Researcher: The target is UPF0235 protein UU65_C0001G0069: MKITVKVTPNARDNLVIPIEDDFRVRVTAPAGKGQANAKVIELISEYFKVPKSKVEIISGWNFREKIVKIETDEDK

The starting design is a 71-residue minibinder: SLRAHITMAVDILDALEERGISPEVARRVQDLLRRLAEAVHAGDRREIRRLVRGSRRELLRLRRFLRRHRQ

Computed backbone of the complex, before any changes:
Amino acid sequence: MKITVKVTPNARDNLVIPIEDDFRVRVTAPAGKGQANAKVIELISEYFKVPKSKVEIISGWNFREKIVKIETDEDK
Amino acid sequence: SLRAHITMAVDILDALEERGISPEVARRVQDLLRRLAEAVHAGDRREIRRLVRGSRRELLRLRRFLRRHRQ
Repeated sequence: MKITVKVTPNARDNLVIPIEDDFRVRVTAPAGKGQANAKVIELISEYFKVPKSKVEIISGWNFREKIVKIETDEDK
Repeated sequence: SLRAHITMAVDILDALEERGISPEVARRVQDLLRRLAEAVHAGDRREIRRLVRGSRRELLRLRRFLRRHRQ
């Protein structure tokens, strides 16, 4: 499963906001040194209730708009 | 629509925080978005409708305020 997320770094709160099939993600972490990306992975992992190892930013590492791949159990 | 409502609320919150104005109002919009996100995640359509209806007037007022005070 792939989702598009738009990230606000340096926000006052960590929050995942669903907008239909897309997401707005607010993180308190700064944009640099992968800090915001790490928090995005953590928050998306919690939202979908999957391990962090199943969540990967596959596009947009250096941009606010990213594509995130989420591995889900397809055979249940 | 829910998409338009959430998009407006997030844009308002981002603008309030960026400009550093009305911290108390920003916290209310934050709380609204947190509750909306939780309701969407839970599939609670009654709560979604309640939150959207209950916040529409304030969000429109805030958007107008932000446009007027952009300068």

Where do they meet?

Modeller: Two binder helices lie across a site made mostly of strands and loops. On helix 1, Asp11, Asp14 and Glu17 face the target's Arg24 and Arg26, while Arg3, Ile6 and Val10 cover its stretch from Ile17 to Glu20. Helix 2 meets target Asp13, Leu15, Ile17, Pro18 and Tyr47. Every structure and binding outcome here comes from computation, not experiment.

Researcher: What happens with R3E and H41Q?

Modeller: Predicted affinity decreases sharply. In the starting design, binder Arg3 rests on target Ile19 and forms a salt bridge with Glu20, while binder His41 touches target Tyr47. The variant has no reliable pose. A glutamate facing Glu20 could be repelled, but the two mutations are not separated.

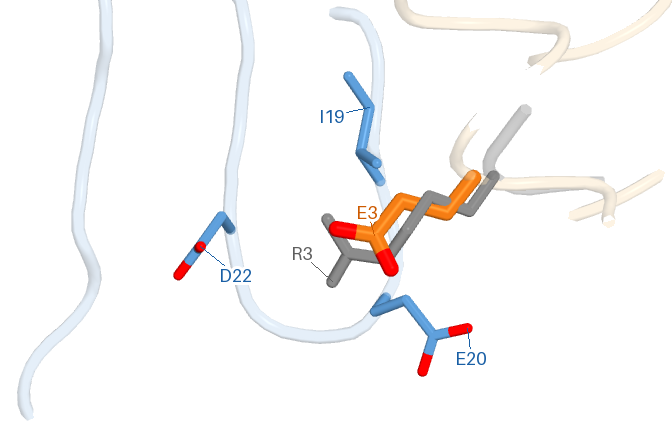
R3E near target Ile19, Glu20 and Asp22, with the old side chain gray, the new one orange and target residues blue. In every panel, a dashed line is a polar contact in that particular model; the text goes by what most predictions agree on, which may be fewer bonds.

Researcher: And R3I with Q30R?

Modeller: The pair is predicted to be deleterious. Binder Ile3 still touches target Ile19 and Glu20 but cannot form the salt bridge. Binder Arg30 keeps glutamine's contact with target Asp13 and also reaches Arg12. The lost charge pair is a plausible cost, though either mutation could contribute.

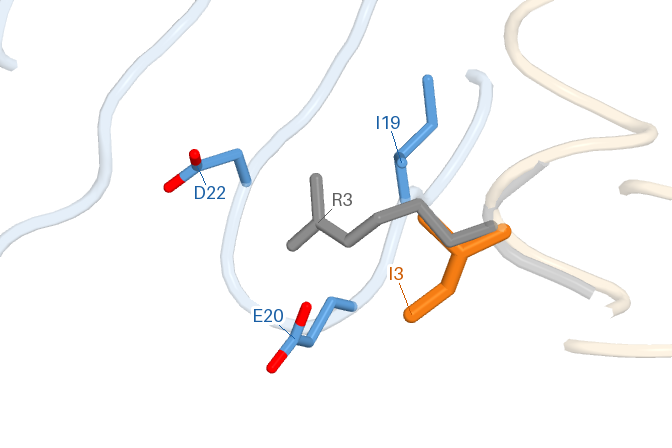
R3I beside target Ile19, Glu20 and Asp22.

Researcher: What about L13W alone?

Modeller: It is predicted to be strongly deleterious. Binder Leu13 lies against target Arg26, and with tryptophan there the binder cannot be placed with confidence. The large ring may not fit that space.

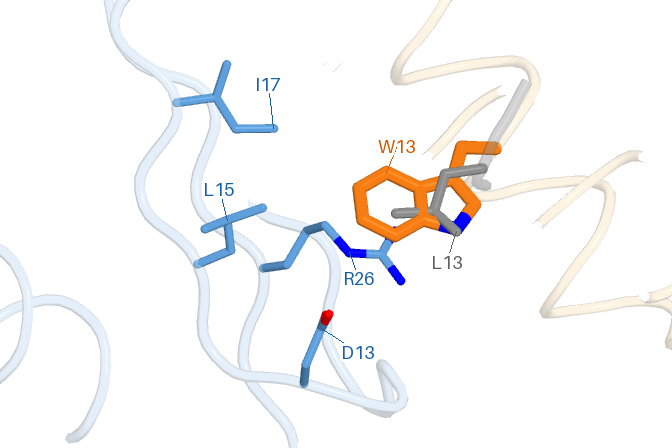
L13W with target Asp13, Leu15, Ile17 and Arg26.

Researcher: How do Q30E and V40H fare?

Modeller: Predicted affinity decreases. Binder Glu30 still touches target Asp13, but now brings a negative charge close to another. Binder His40 stays on target Pro18, as valine does, and binder Ala37 gains contact with that proline. Repulsion may outweigh the added packing, although the histidine could also be at fault.

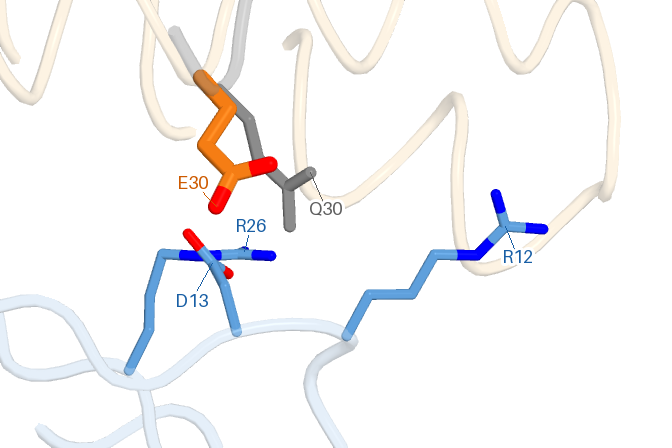
Q30E near target Arg12, Asp13 and Arg26.

Researcher: What do E17R and R34L do?

Modeller: They bring a large decrease in predicted affinity. Binder Glu17 normally hydrogen-bonds to the backbone of target Arg12 and pairs with Arg26, while binder Arg34 lies on target Leu15. No dependable pose remains. An arginine between two target arginines would probably be repelled, but replacing Arg34 may matter too.

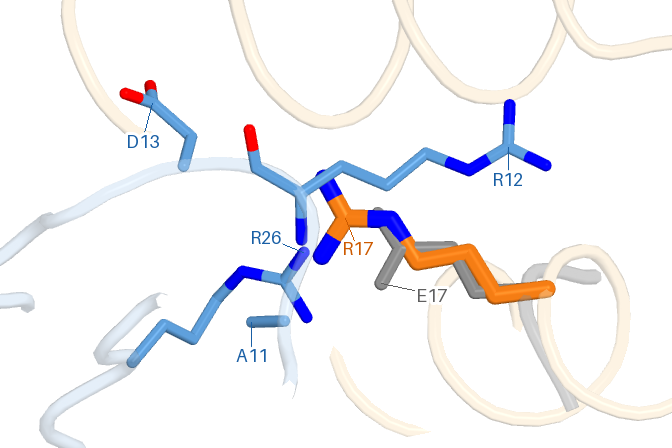
E17R, laid onto the earlier design's pose, with target Ala11, Arg12, Asp13 and Arg26.

Researcher: And I6V together with A37D?

Modeller: This variant is predicted to be strongly deleterious, and its placement is uncertain. Valine shortens binder Ile6, which rests on target Ile19. Binder Ala37 only grazes the target strand from Leu15 to Pro18, so aspartate would put a charge beside nonpolar side chains. Either could explain the loss.

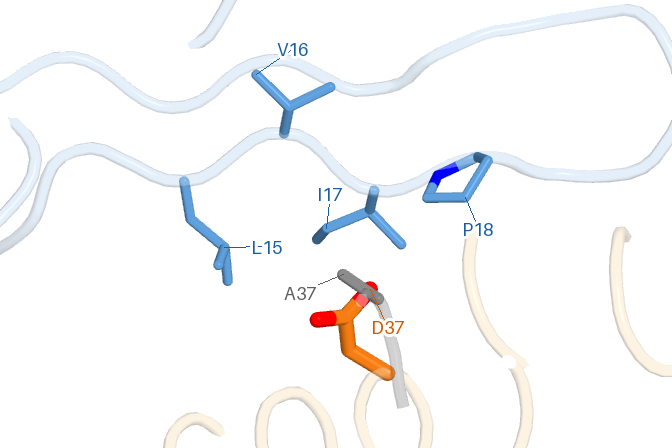
A37D beside target Leu15, Val16, Ile17 and Pro18.

Researcher: What about R3K and D14N?

Modeller: Together they are predicted to be neutral, so the running best stays the same. Binder Lys3 keeps the packing on target Ile19 and Glu20 without the salt bridge. Binder Asn14 retains the hydrogen bond to target Thr8 and trades salt bridges with Arg24 and Arg26 for a hydrogen bond to Arg26. A similarly sized polar group may partly stand in for the charge.

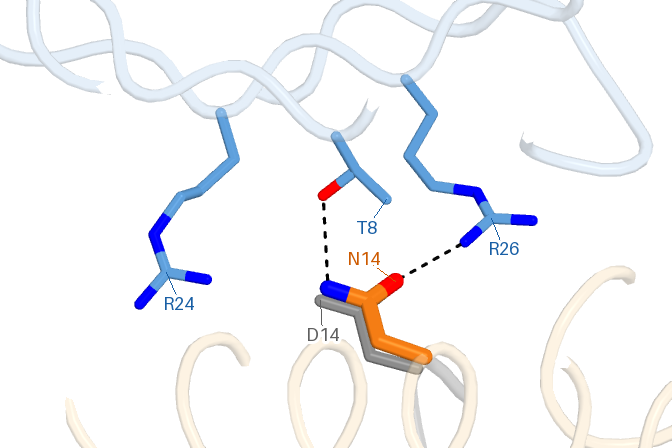
D14N with target Thr8, Arg24 and Arg26.

Researcher: What does L13A do?

Modeller: Predicted affinity decreases. Binder Ala13 hardly reaches target Arg26, which leucine packs against. Binder Gln30 picks up a contact with target Arg12, apparently too little to compensate in this setting.

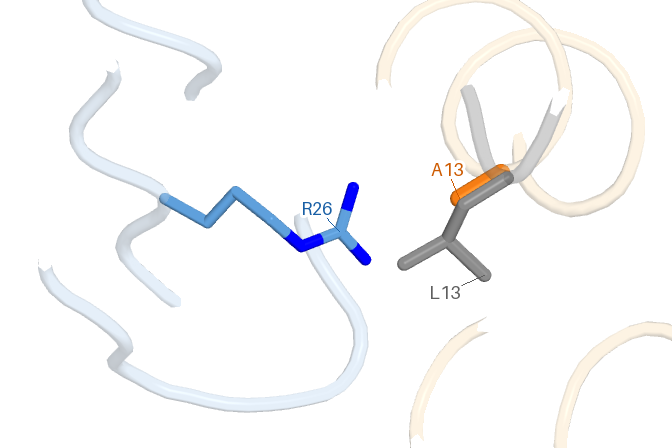
L13A beside target Arg26.

Researcher: And H41D?

Modeller: It is predicted to be deleterious. Binder Asp41 keeps histidine's contact with target Tyr47 and even adds a hydrogen bond to it. The contacts do not explain the loss.

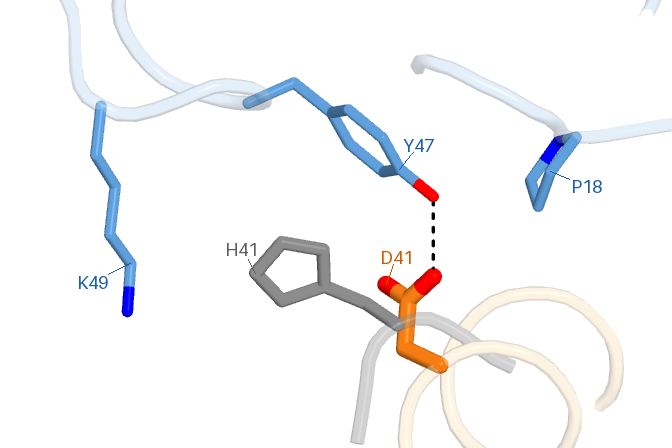
H41D near target Pro18, Tyr47 and Lys49.

Researcher: How about R3Y with E17D?

Modeller: The pair decreases predicted affinity. Binder Tyr3 preserves the packing but loses the salt bridge to target Glu20. Binder Asp17 pairs with both target Arg12 and Arg26, yet gives up the hydrogen bond to the Arg12 backbone, perhaps because it is shorter than glutamate. Either loss could matter.

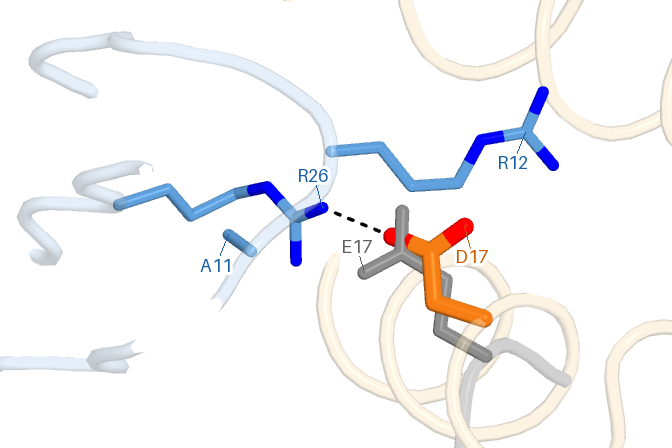
E17D with target Ala11, Arg12 and Arg26.

Researcher: What happens with R34F?

Modeller: Predicted affinity decreases greatly. Binder Arg34 lies along target Leu15, which might seem a natural partner for phenylalanine, but the variant finds no convincing pose. The position may need a polar group as well as packing surface.

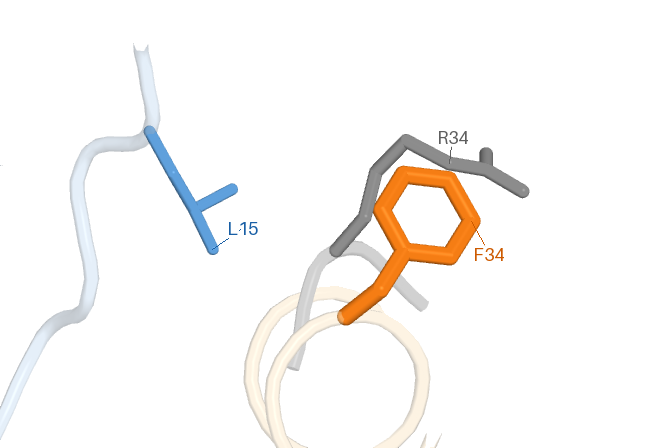
R34F beside target Leu15.

Researcher: And L13F?

Modeller: That is predicted to be strongly deleterious. In place of binder Leu13 resting on target Arg26, there is no trustworthy arrangement to inspect. Together with tryptophan, this suggests that aromatic rings fit poorly here.

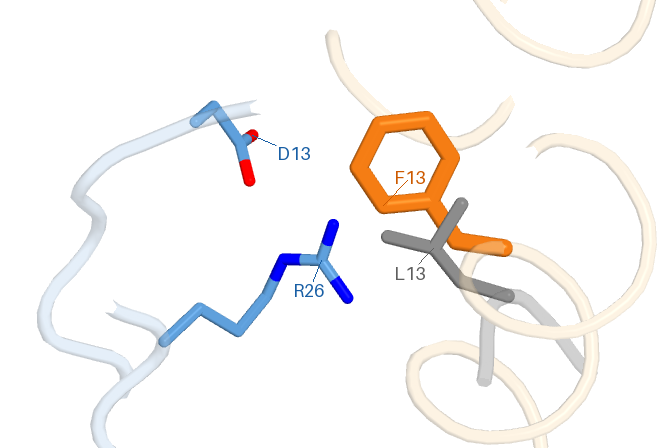
L13F near target Asp13 and Arg26.

Researcher: What do D11Q and D14E do together?

Modeller: They are predicted to be deleterious. Binder Gln11 loses aspartate's salt bridge to target Arg24 and makes no lasting contact. Binder Glu14 keeps the links to target Thr8, Arg24 and Arg26, but binder Glu17 loses its hydrogen bond to the target Arg12 backbone. The missing charge or a disturbance from the longer side chain could be responsible.

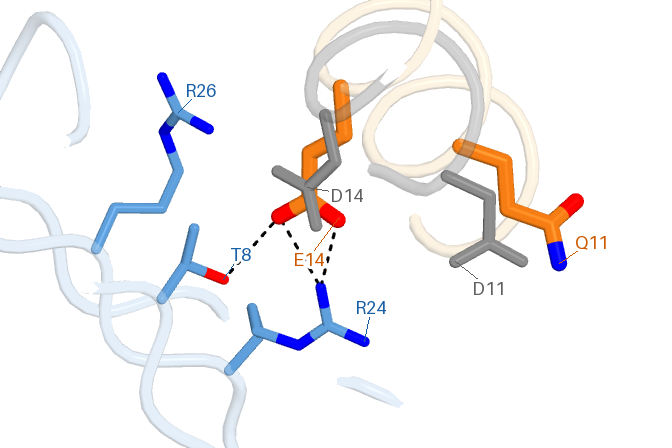
D14E and D11Q with target Thr8, Arg24 and Arg26.

Researcher: And D11S by itself?

Modeller: Predicted affinity decreases steeply, and no reliable pose emerges. Serine cannot reproduce the salt bridge from binder Asp11 to target Arg24. This single mutation supports a role for that charge pair, though it does not show why serine fares worse than the glutamine-containing variant.

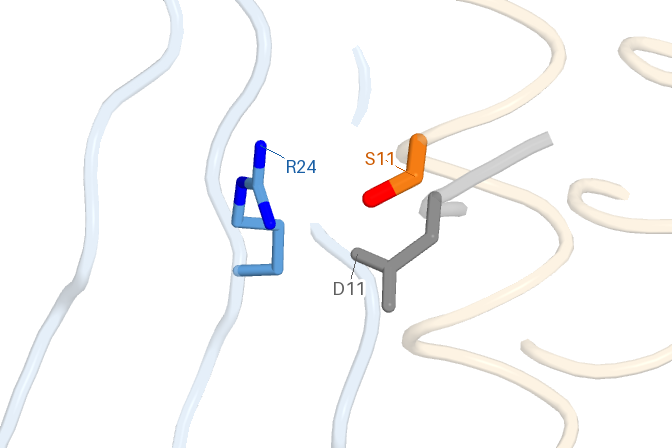
D11S beside target Arg24.

Researcher: How does R34H fare?

Modeller: It is predicted to be neutral and is not carried forward. Binder His34 maintains the contact with target Leu15 and adds a hydrogen bond to Asp13. Since this ring is tolerated and phenylalanine is not, polarity may be what counts.

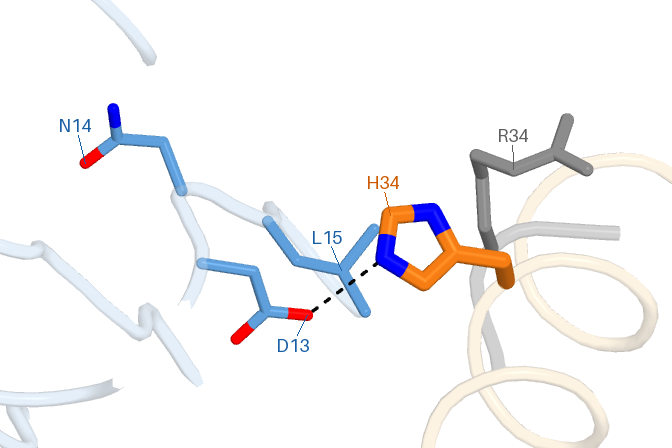
R34H near target Asp13, Asn14 and Leu15.

Researcher: What about V10Q with H41D?

Modeller: The combination is predicted to be strongly deleterious, leaving the pose unresolved. Binder Val10 normally sits against target Ile17 and Arg24, and binder His41 against target Tyr47. H41D alone costs less, so V10Q appears to add harm, perhaps by forcing a longer, polar side chain into a snug spot.

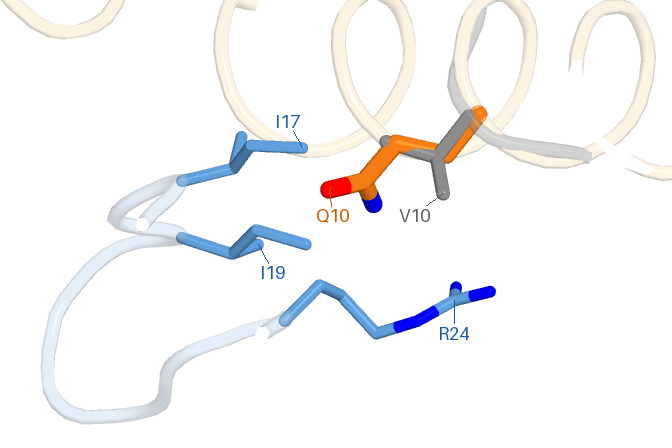
V10Q, laid onto the earlier design's pose, with target Ile17, Ile19 and Arg24.

Researcher: What does T7N do?

Modeller: Predicted affinity increases, and this variant replaces the starting design as the running best. Binder Thr7 only brushes target Ile19, whereas Asn7 hydrogen-bonds to target Arg24. Binder Ile6 also gains contact with target Ile17, while binder Arg3 stops packing against target Glu20. The amide probably helps by reaching an arginine that threonine does not engage.

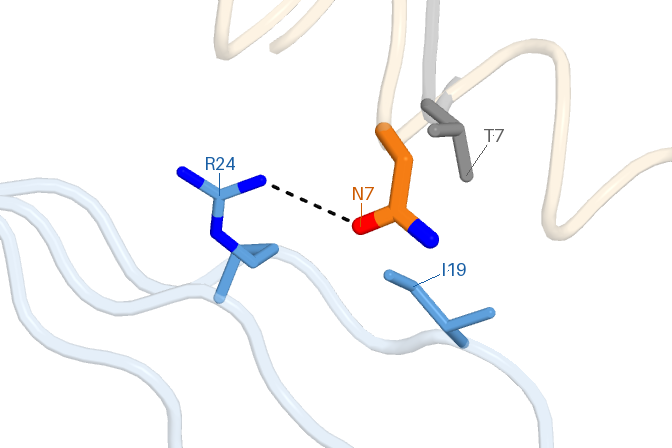
T7N with target Ile19 and Arg24.

Researcher: On that background, what about Q30R and H41K?

Modeller: They are predicted to be beneficial, and both join the running best. In the T7N design, binder Gln30 and His41 hydrogen-bond to target Asp13 and Tyr47 respectively. Arg30 and Lys41 touch the same partners without those bonds, so the contacts do not readily explain the gain. Positive charge near Asp13 may help, but Q30R also appears in the deleterious pair with R3I, and neither mutation is tested alone.

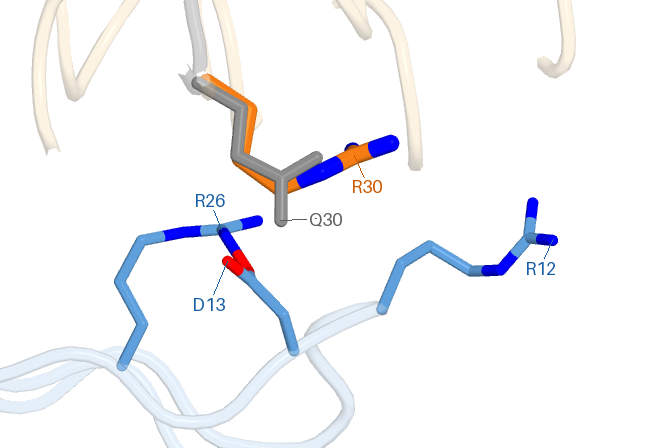
Q30R near target Arg12, Asp13 and Arg26.

Researcher: And H5F with L13A?

Modeller: Predicted affinity increases, and both are kept. Neither histidine nor phenylalanine at binder position 5 makes sustained contact with the target. Binder Ala13 again nearly loses touch with target Arg26, binder Arg30 gains packing on target Arg12, and binder Ile6 leaves target Ile17. L13A alone is predicted to harm the starting design, so the difference may come from Phe5 or from the mutations already present. The contacts do not settle which.

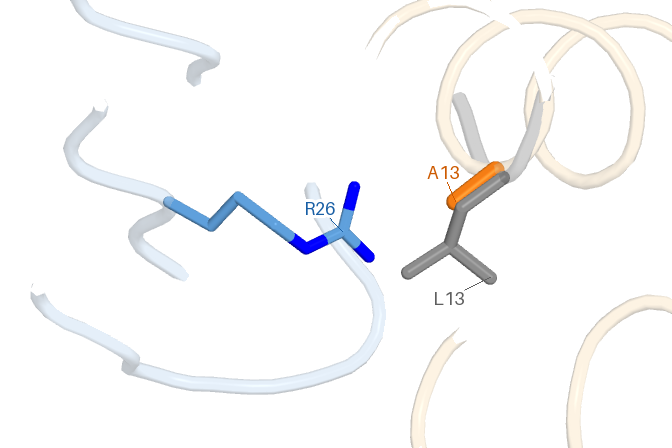
L13A next to target Arg26.

Researcher: Which design is best overall?

Modeller: The one carrying H5F, T7N, L13A, Q30R and H41K. Its predicted affinity is far above that of the start, and its interface is modelled with confidence. Its sequence is: SLRAFINMAVDIADALEERGISPEVARRVRDLLRRLAEAVKAGDRREIRRLVRGSRRELLRLRRFLRRHRQ

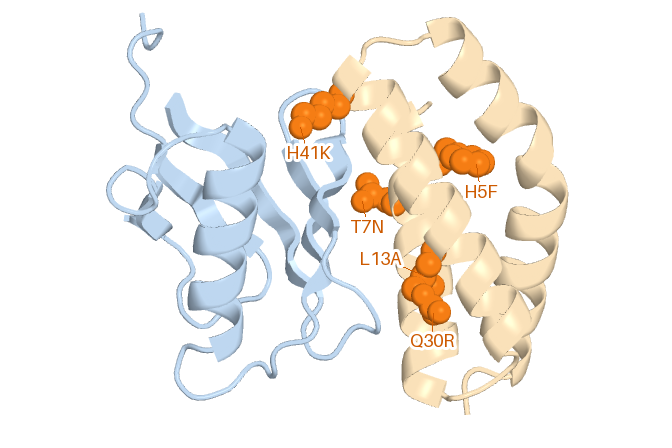
The whole final complex, with the target pale blue, the binder pale orange and side chains that differ from the start as orange spheres.

Researcher: What does this target want from a binder?

Modeller: The predictions favor acidic and polar groups on helix 1 around the target's arginines. Binder Asn7 and Asp11 engage target Arg24. Binder Asp14 links target Thr8, Arg24, Arg26 and Arg64, though asparagine is tolerated there alongside R3K. Binder Glu17 has the length to reach both target Arg26 and the Arg12 backbone. A positive side chain seems preferred at binder position 3, where arginine pairs with target Glu20 and Asp22.

They also favor aliphatic side chains at binder positions 6, 10, 33, 37 and 40, covering target Ile17, Pro18, Ile19 and Arg24. On helix 2, Arg30 and Lys41 are favored as a pair, and position 34 accepts arginine or histidine.

They argue against aromatic rings at binder position 13, phenylalanine at 34, aspartate at 41 and removing the acid at 11. With less certainty, because the mutations come in pairs, they also disfavor acids at 3, 30 and 37, arginine at 17 and glutamine at 10.